Student: The target is a putative bacterial transcriptional regulator: MQTLTSAQVTDLKAKLFRGFADPSRLSILNALRKGSLTVGKIVKATNLSQSNASNHLACLRDCGLVTRSQKGNFVYYQLSDERVAALLNLADELLADSAKGVYECTRYEVSETEK

The starting design is an 84-residue minibinder: SPPSSSPAGRARKRRRLSELLDRMKSIVREASGGAVDTSRMMTANELYAYPDRLPPEQREEFLALYDAGEEVEDELIKDEAAAQ

Here is the predicted structure of the unmutated complex.
Amino acid sequence: MQTLTSAQVTDLKAKLFRGFADPSRLSILNALRKGSLTVGKIVKATNLSQSNASNHLACLRDCGLVTRSQKGNFVYYQLSDERVAALLNLADELLADSAKGVYECTRYEVSETEK
Amino acid sequence: SPPSSSPAGRARKRRRLSELLDRMKSIVREASGGAVDTSRMMTANELYAYPDRLPPEQREEFLALYDAGEEVEDELIKDEAAAQ
Repeated sequence: MQTLTSAQVTDLKAKLFRGFADPSRLSILNALRKGSLTVGKIVKATNLSQSNASNHLACLRDCGLVTRSQKGNFVYYQLSDERVAALLNLADELLADSAKGVYECTRYEVSETEK
Repeated sequence: SPPSSSPAGRARKRRRLSELLDRMKSIVREASGGAVDTSRMMTANELYAYPDRLPPEQREEFLALYDAGEEVEDELIKDEAAAQ
């Protein structure tokens, strides 16, 4: 049985969240919360280009966050586990409860002085 | 007329899907000057690798056919589930 230090667990969690930490990948994951989709439907739902969607799906599959299955002549993608959806749900709940703090922490806000 | 989920309705959809796939194969064959052997391309997934290689006009036509094929396949999946 392997034991993990607190630092090792922290590093693994950081790697997991880096898999989520891309607006395009989050958009794909959000689209898949309702059920499986072909790449064509994912492109339409996310407004990503065909090649960008395909690259992100490959990354998500390599990270174990989505799987794919063939149904007839088309390939369908789906979330790999209900816990992926649960993490997205918890993020939504956190934002609903703490949106003011997140909103007010604007690191990239541009200050303008008008005269 | 028979419902779209009937055996006859499903057969019409399978024929339509086959026609759409054949047109996609024809586009790939024409764009490559016959260099690509499309007789072994069995699925829309295998054909979806080609849109970025097509000239713009043929790419637009290919993607429209792909979208139409997706819609037919989605309806077939629903119809087959309803028939169980």

How does it sit?

Tutor: Mainly through helices 2 and 3. Binder A44, N45 and E73 hydrogen-bond to N73 in a target loop, and several side chains surround the target's neighbouring F74. Binder Y48 rests against target V39 and Q50, while binder D67 and D74 form salt bridges with target K44 and K41. All structures and outcomes here are computed predictions, not laboratory measurements.

Student: What does T43I do in the binder's loop?

Tutor: It is predicted to be neutral. Threonine grazes target Q70 and N73, whereas isoleucine reaches target F74, but binder A44 loses its backbone hydrogen bond, perhaps cancelling the gain. The starting design remains the baseline, the best so far, on which each new design is built.

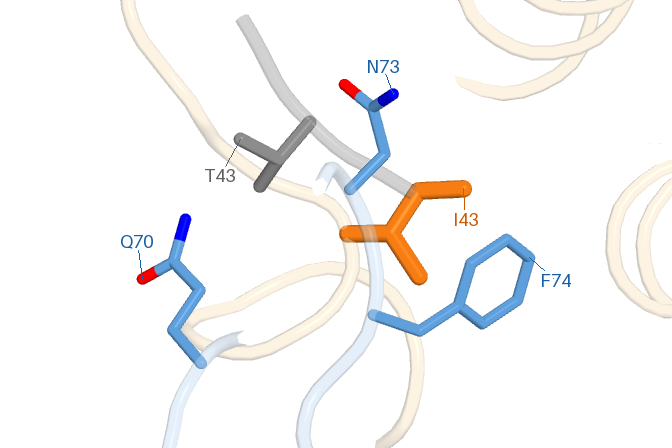
T43I beside target Q70, N73 and F74, with the old side chain gray, the new orange and target residues blue. Each close-up shows one of several predicted models, with close polar atoms joined by dashes; only those that persist from model to model count as bonds in the text.

Student: And N45D/E73Q?

Tutor: Predicted binding is greatly improved, making this the baseline. On helix 2, D45 hydrogen-bonds to the backbone of target V75 instead of N73. On helix 3, Q73 keeps a bond to the target's N73 backbone and adds packing against its Y76. Binder M42 and Y66 gain hydrogen bonds too. Either substitution could be responsible.

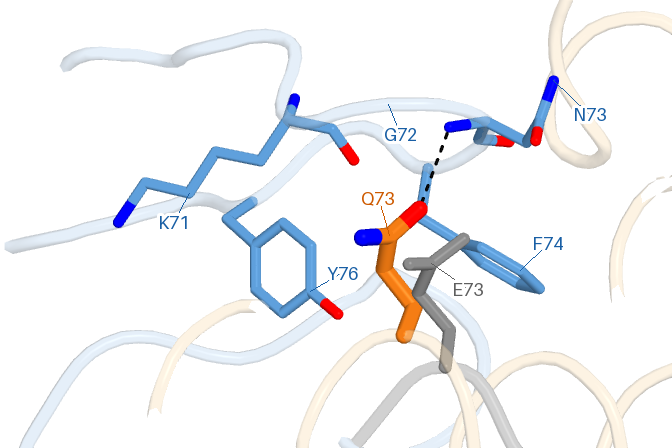
E73Q among target N73, F74 and Y76.

Student: What about D67Q/E70M on helix 3?

Tutor: The pair is predicted to be strongly deleterious. The salt bridge to target K44 becomes a hydrogen bond, and methionine preserves E70's packing but loses its bond to target T38. Acids probably suit this lysine-bearing patch.

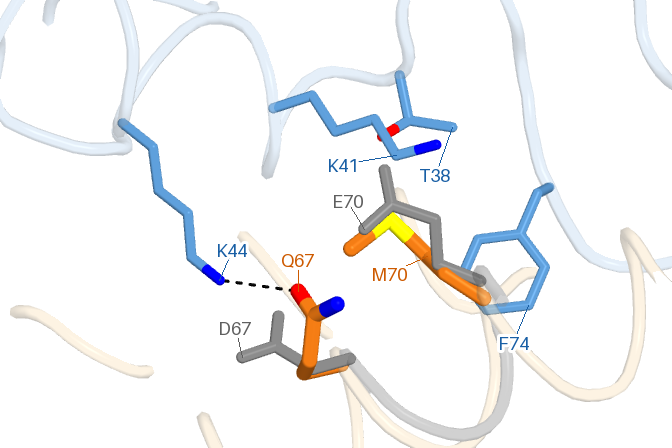
D67Q/E70M near target T38, K41, K44 and F74.

Student: How does E60K/I77L fare?

Tutor: Predicted binding is essentially unchanged, so the baseline stays. Binder position 60 has no lasting target contact either way, and leucine lies against target K71 and Y76 as the similarly sized isoleucine does.

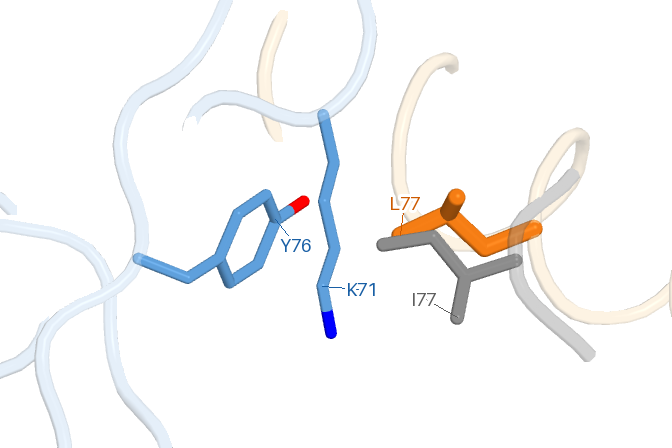
I77L beside target K71 and Y76.

Student: And Y48R/E70K?

Tutor: Predicted binding is sharply reduced. In the baseline, Y48 covers target V39, G40, V43 and Q50, and E70 bonds to target T38. The variant cannot be placed reliably, so its contacts are unknown. Losing an aromatic ring and adding positive charge near target lysines are both plausible causes.

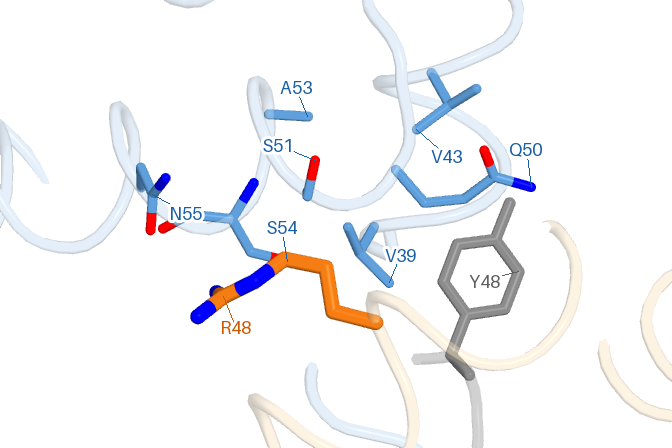
Y48R laid onto the baseline's pose, near target V39, V43 and Q50.

Student: What happens with L21R/T43I?

Tutor: It is predicted to be deleterious. On helix 1, arginine hydrogen-bonds to target N73, which leucine only brushes, but binder residue 43 loses its contact there and M42 its backbone bond. T43I alone is neutral in the starting design, which casts some suspicion on arginine.

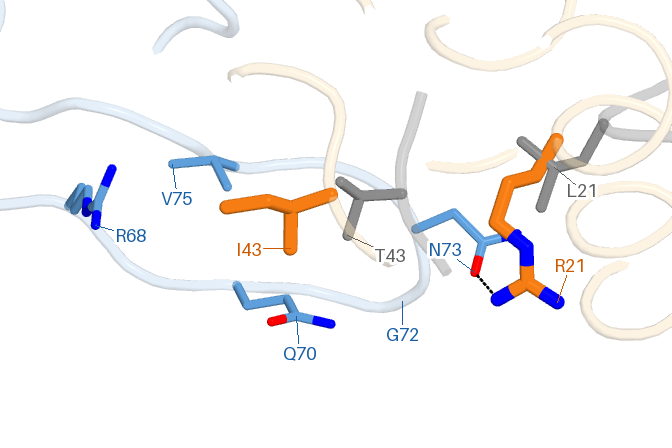
L21R/T43I near target Q70, N73 and V75.

Student: And R29E/Q73E?

Tutor: Predicted binding is reduced. The restored glutamate bonds to target N73 but gives up packing on target Y76, and binder M42 loses its backbone bond. Binder position 29 makes no stable contact, so Q73E seems the likelier cause, though it is not isolated.

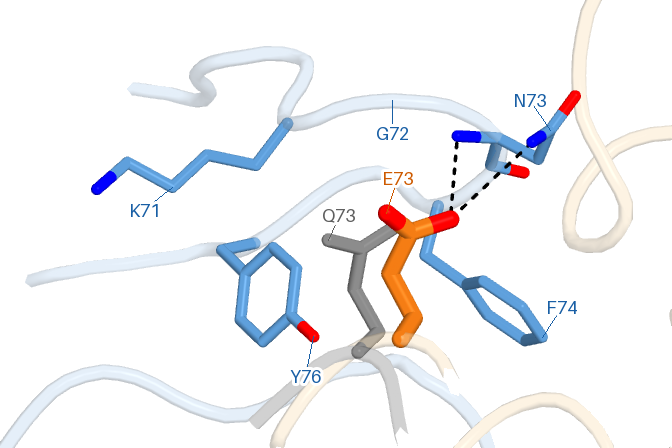
Q73E among target G72, N73, F74 and Y76.

Student: What about Q73A alone?

Tutor: That is predicted to be deleterious. Alanine still touches target F74, but loses the target's Y76 and N73 backbone, suggesting that glutamine's length and polar tip both help.

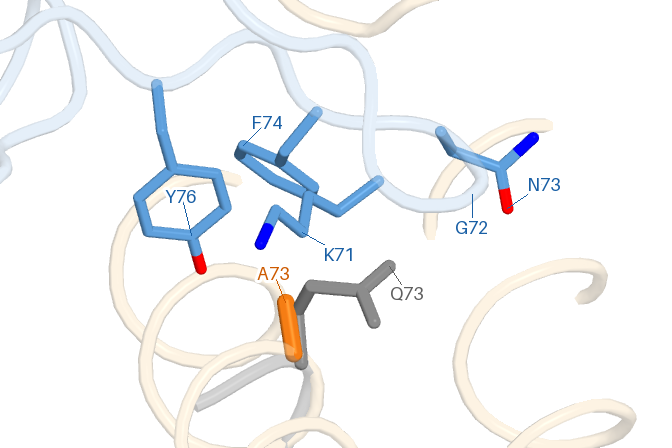
Q73A near target N73, F74 and Y76.

Student: And L21E?

Tutor: Predicted binding is greatly reduced. Leucine lightly touches target N73, while the glutamate design has no dependable pose. Charge may be unwelcome here, but no contacts establish that.

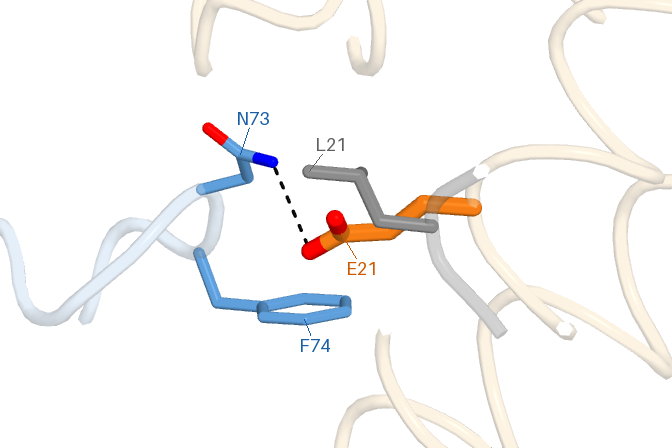
L21E near target N73 and F74.

Student: How about D52Q/I77Y?

Tutor: This design is predicted to be strongly deleterious. Binder residue 52 shifts from target Q50 to S51, and the tyrosine keeps target K71 but loses Y76. Binder D45 and Y66 also lose hydrogen bonds, suggesting a wider disturbance.

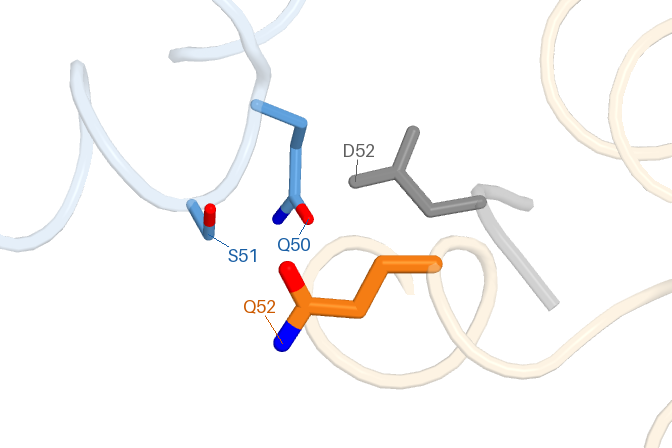
D52Q beside target Q50 and S51.

Student: And Q73V/I77L?

Tutor: Predicted binding is reduced. Leucine preserves isoleucine's contacts. Valine lies against target K71, F74 and Y76, but its nonpolar side chain cannot bond to the target's N73 backbone, which is probably the cost.

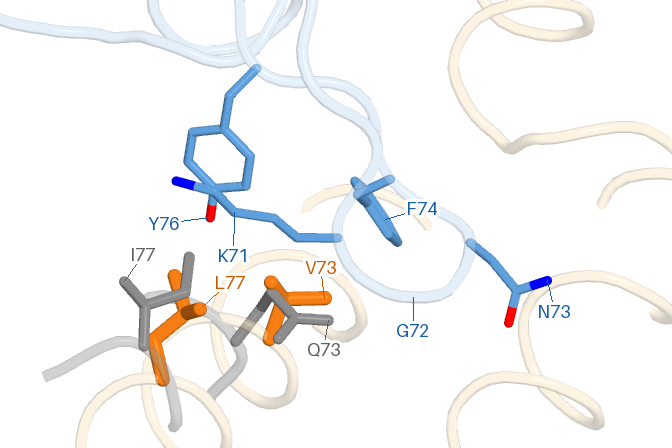
Q73V/I77L near target K71, N73, F74 and Y76.

Student: What does L21M do?

Tutor: It is predicted to be beneficial and joins the baseline. Methionine settles against target N73, which leucine hardly reaches. A longer, flexible, uncharged side chain seems to fit here.

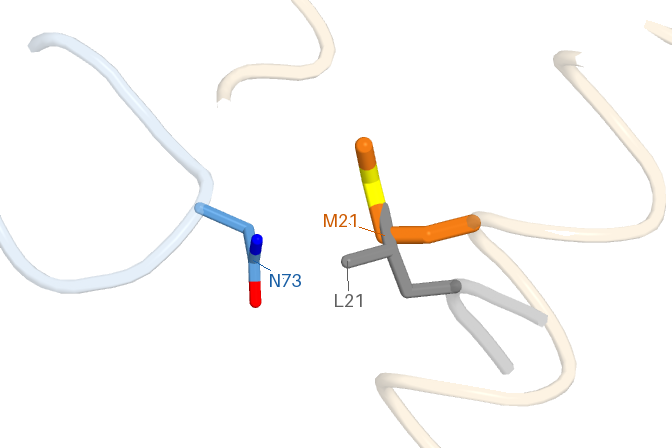
L21M beside target N73.

Student: And M42E/P51F?

Tutor: Predicted binding is greatly improved, and both substitutions are carried forward. The contacts do not explain it. In the binder's loop, E42 keeps methionine's backbone bond to target N73. On helix 2, F51 has no persistent contact, whereas proline skims target Q50.

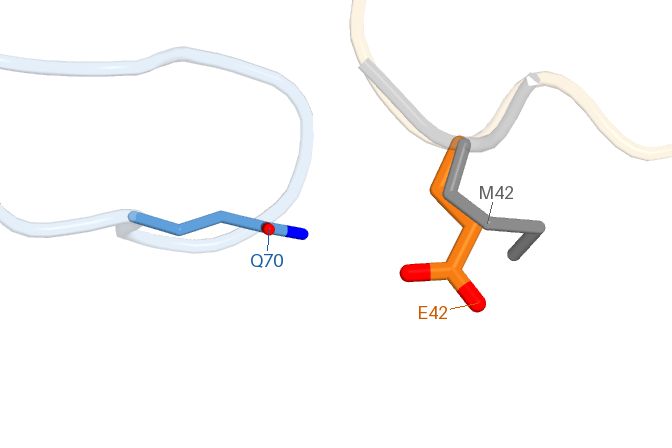
M42E near target Q70.

Student: What about T43K/E70Q?

Tutor: Together they are predicted to be deleterious. Lysine loses threonine's packing on target N73 and V75. The new glutamine still bonds to target T38 but cannot form a salt bridge with target K41, which binder E71 takes up. Either loss could matter.

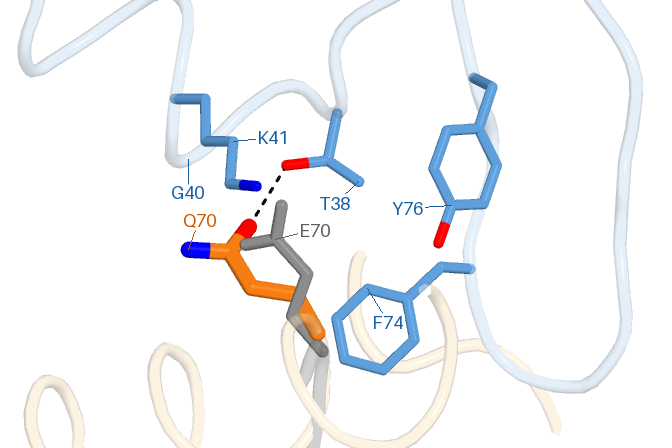
E70Q near target T38, K41 and F74.

Student: And E42P?

Tutor: Predicted binding is sharply reduced. The backbone bond to target N73 disappears, and binder Q73 and D74 lose interactions with target Y76. Proline lacks an amide hydrogen and restricts the backbone, so it may disrupt a loop geometry that methionine and glutamate both allow.

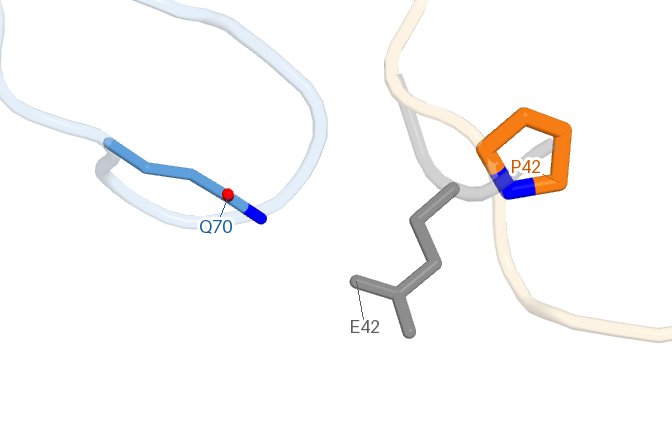
E42P near target Q70.

Student: How does T43N/Q73T fare?

Tutor: It is predicted to be strongly deleterious. Asparagine retains the packing at binder position 43 and adds a hydrogen bond to target Q70. At binder position 73, threonine loses target G72 and the bond to the N73 backbone, perhaps because it is too short. The two effects cannot be separated.

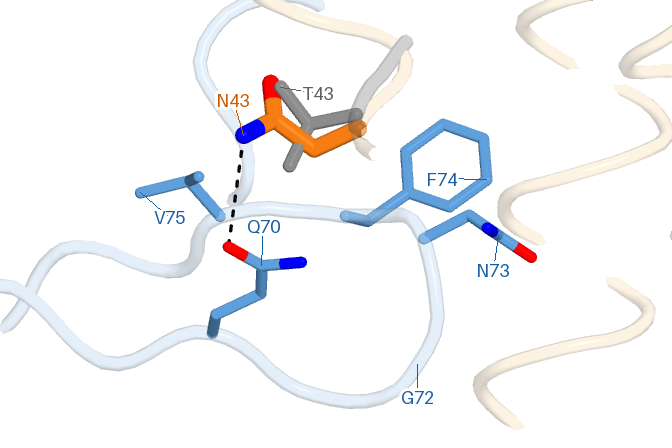
T43N beside target Q70, N73 and V75.

Student: And D45M/I77V?

Tutor: Predicted binding is much reduced. Methionine touches target V39, V75 and Y77 but forfeits aspartate's bond to the V75 backbone, while the smaller valine loses target Y76. Extra nonpolar contact apparently does not compensate.

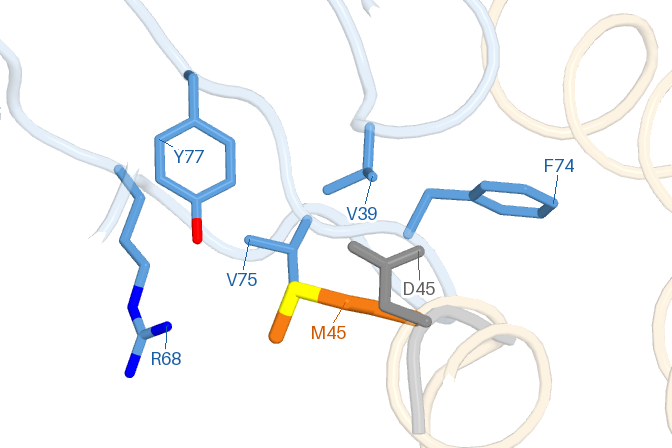
D45M among target V39, V75 and Y77.

Student: What about Q73H?

Tutor: It is predicted to be deleterious. Histidine bonds to the target's K71 backbone and Y76 instead of its N73 backbone, and binder I77 loses its packing on K71 and Y76. The ring may compete with its neighbour for that surface.

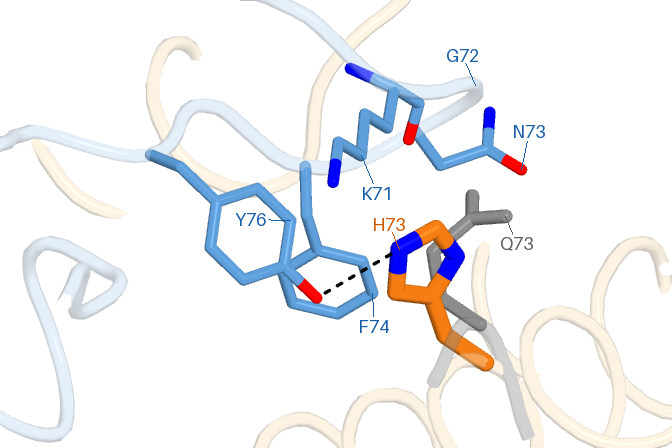
Q73H among target K71, N73, F74 and Y76.

Student: Which design is best overall?

Tutor: The one carrying L21M/M42E/N45D/P51F/E73Q. Its interface is modelled with confidence, and predicted binding is greatly improved over the start. Its sequence is: SPPSSSPAGRARKRRRLSELMDRMKSIVREASGGAVDTSRMETADELYAYFDRLPPEQREEFLALYDAGEEVQDELIKDEAAAQ

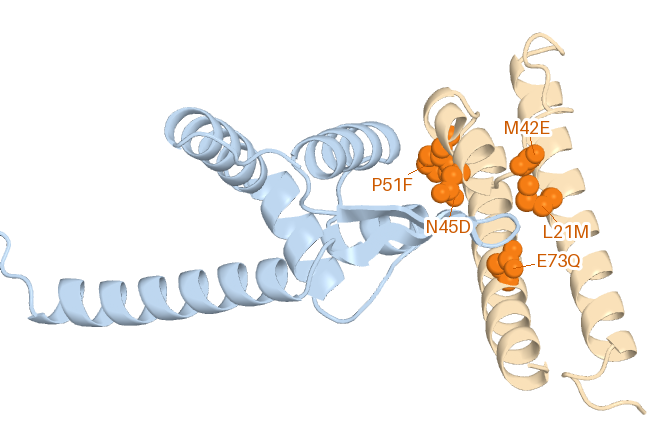
The final complex, with the target pale blue, the binder pale orange and substituted side chains as orange spheres.

Student: So what does this target want from a binder?

Tutor: The predictions favor hydrogen bonds to the target's backbone around N73 and V75, supported by close packing. On the binder, that means glutamine at 73, aspartate at 45, methionine at 21, and a backbone at 42 and 44 able to bond to target N73. Binder T43 and an isoleucine or leucine at 77 pack alongside. E42 and F51 are favored as a pair, for unclear reasons.

Toward the target's helix, the predictions favor binder acids at 67 and 70, facing target K44 and K41, with binder tyrosines at 48 and 66 covering the surface around target G40. They argue against proline at binder position 42, charge at 21 and replacing Q73. Less certainly, since the evidence comes from paired substitutions, avoid tyrosine or valine at 77 and removing the acids at 45, 67 and 70.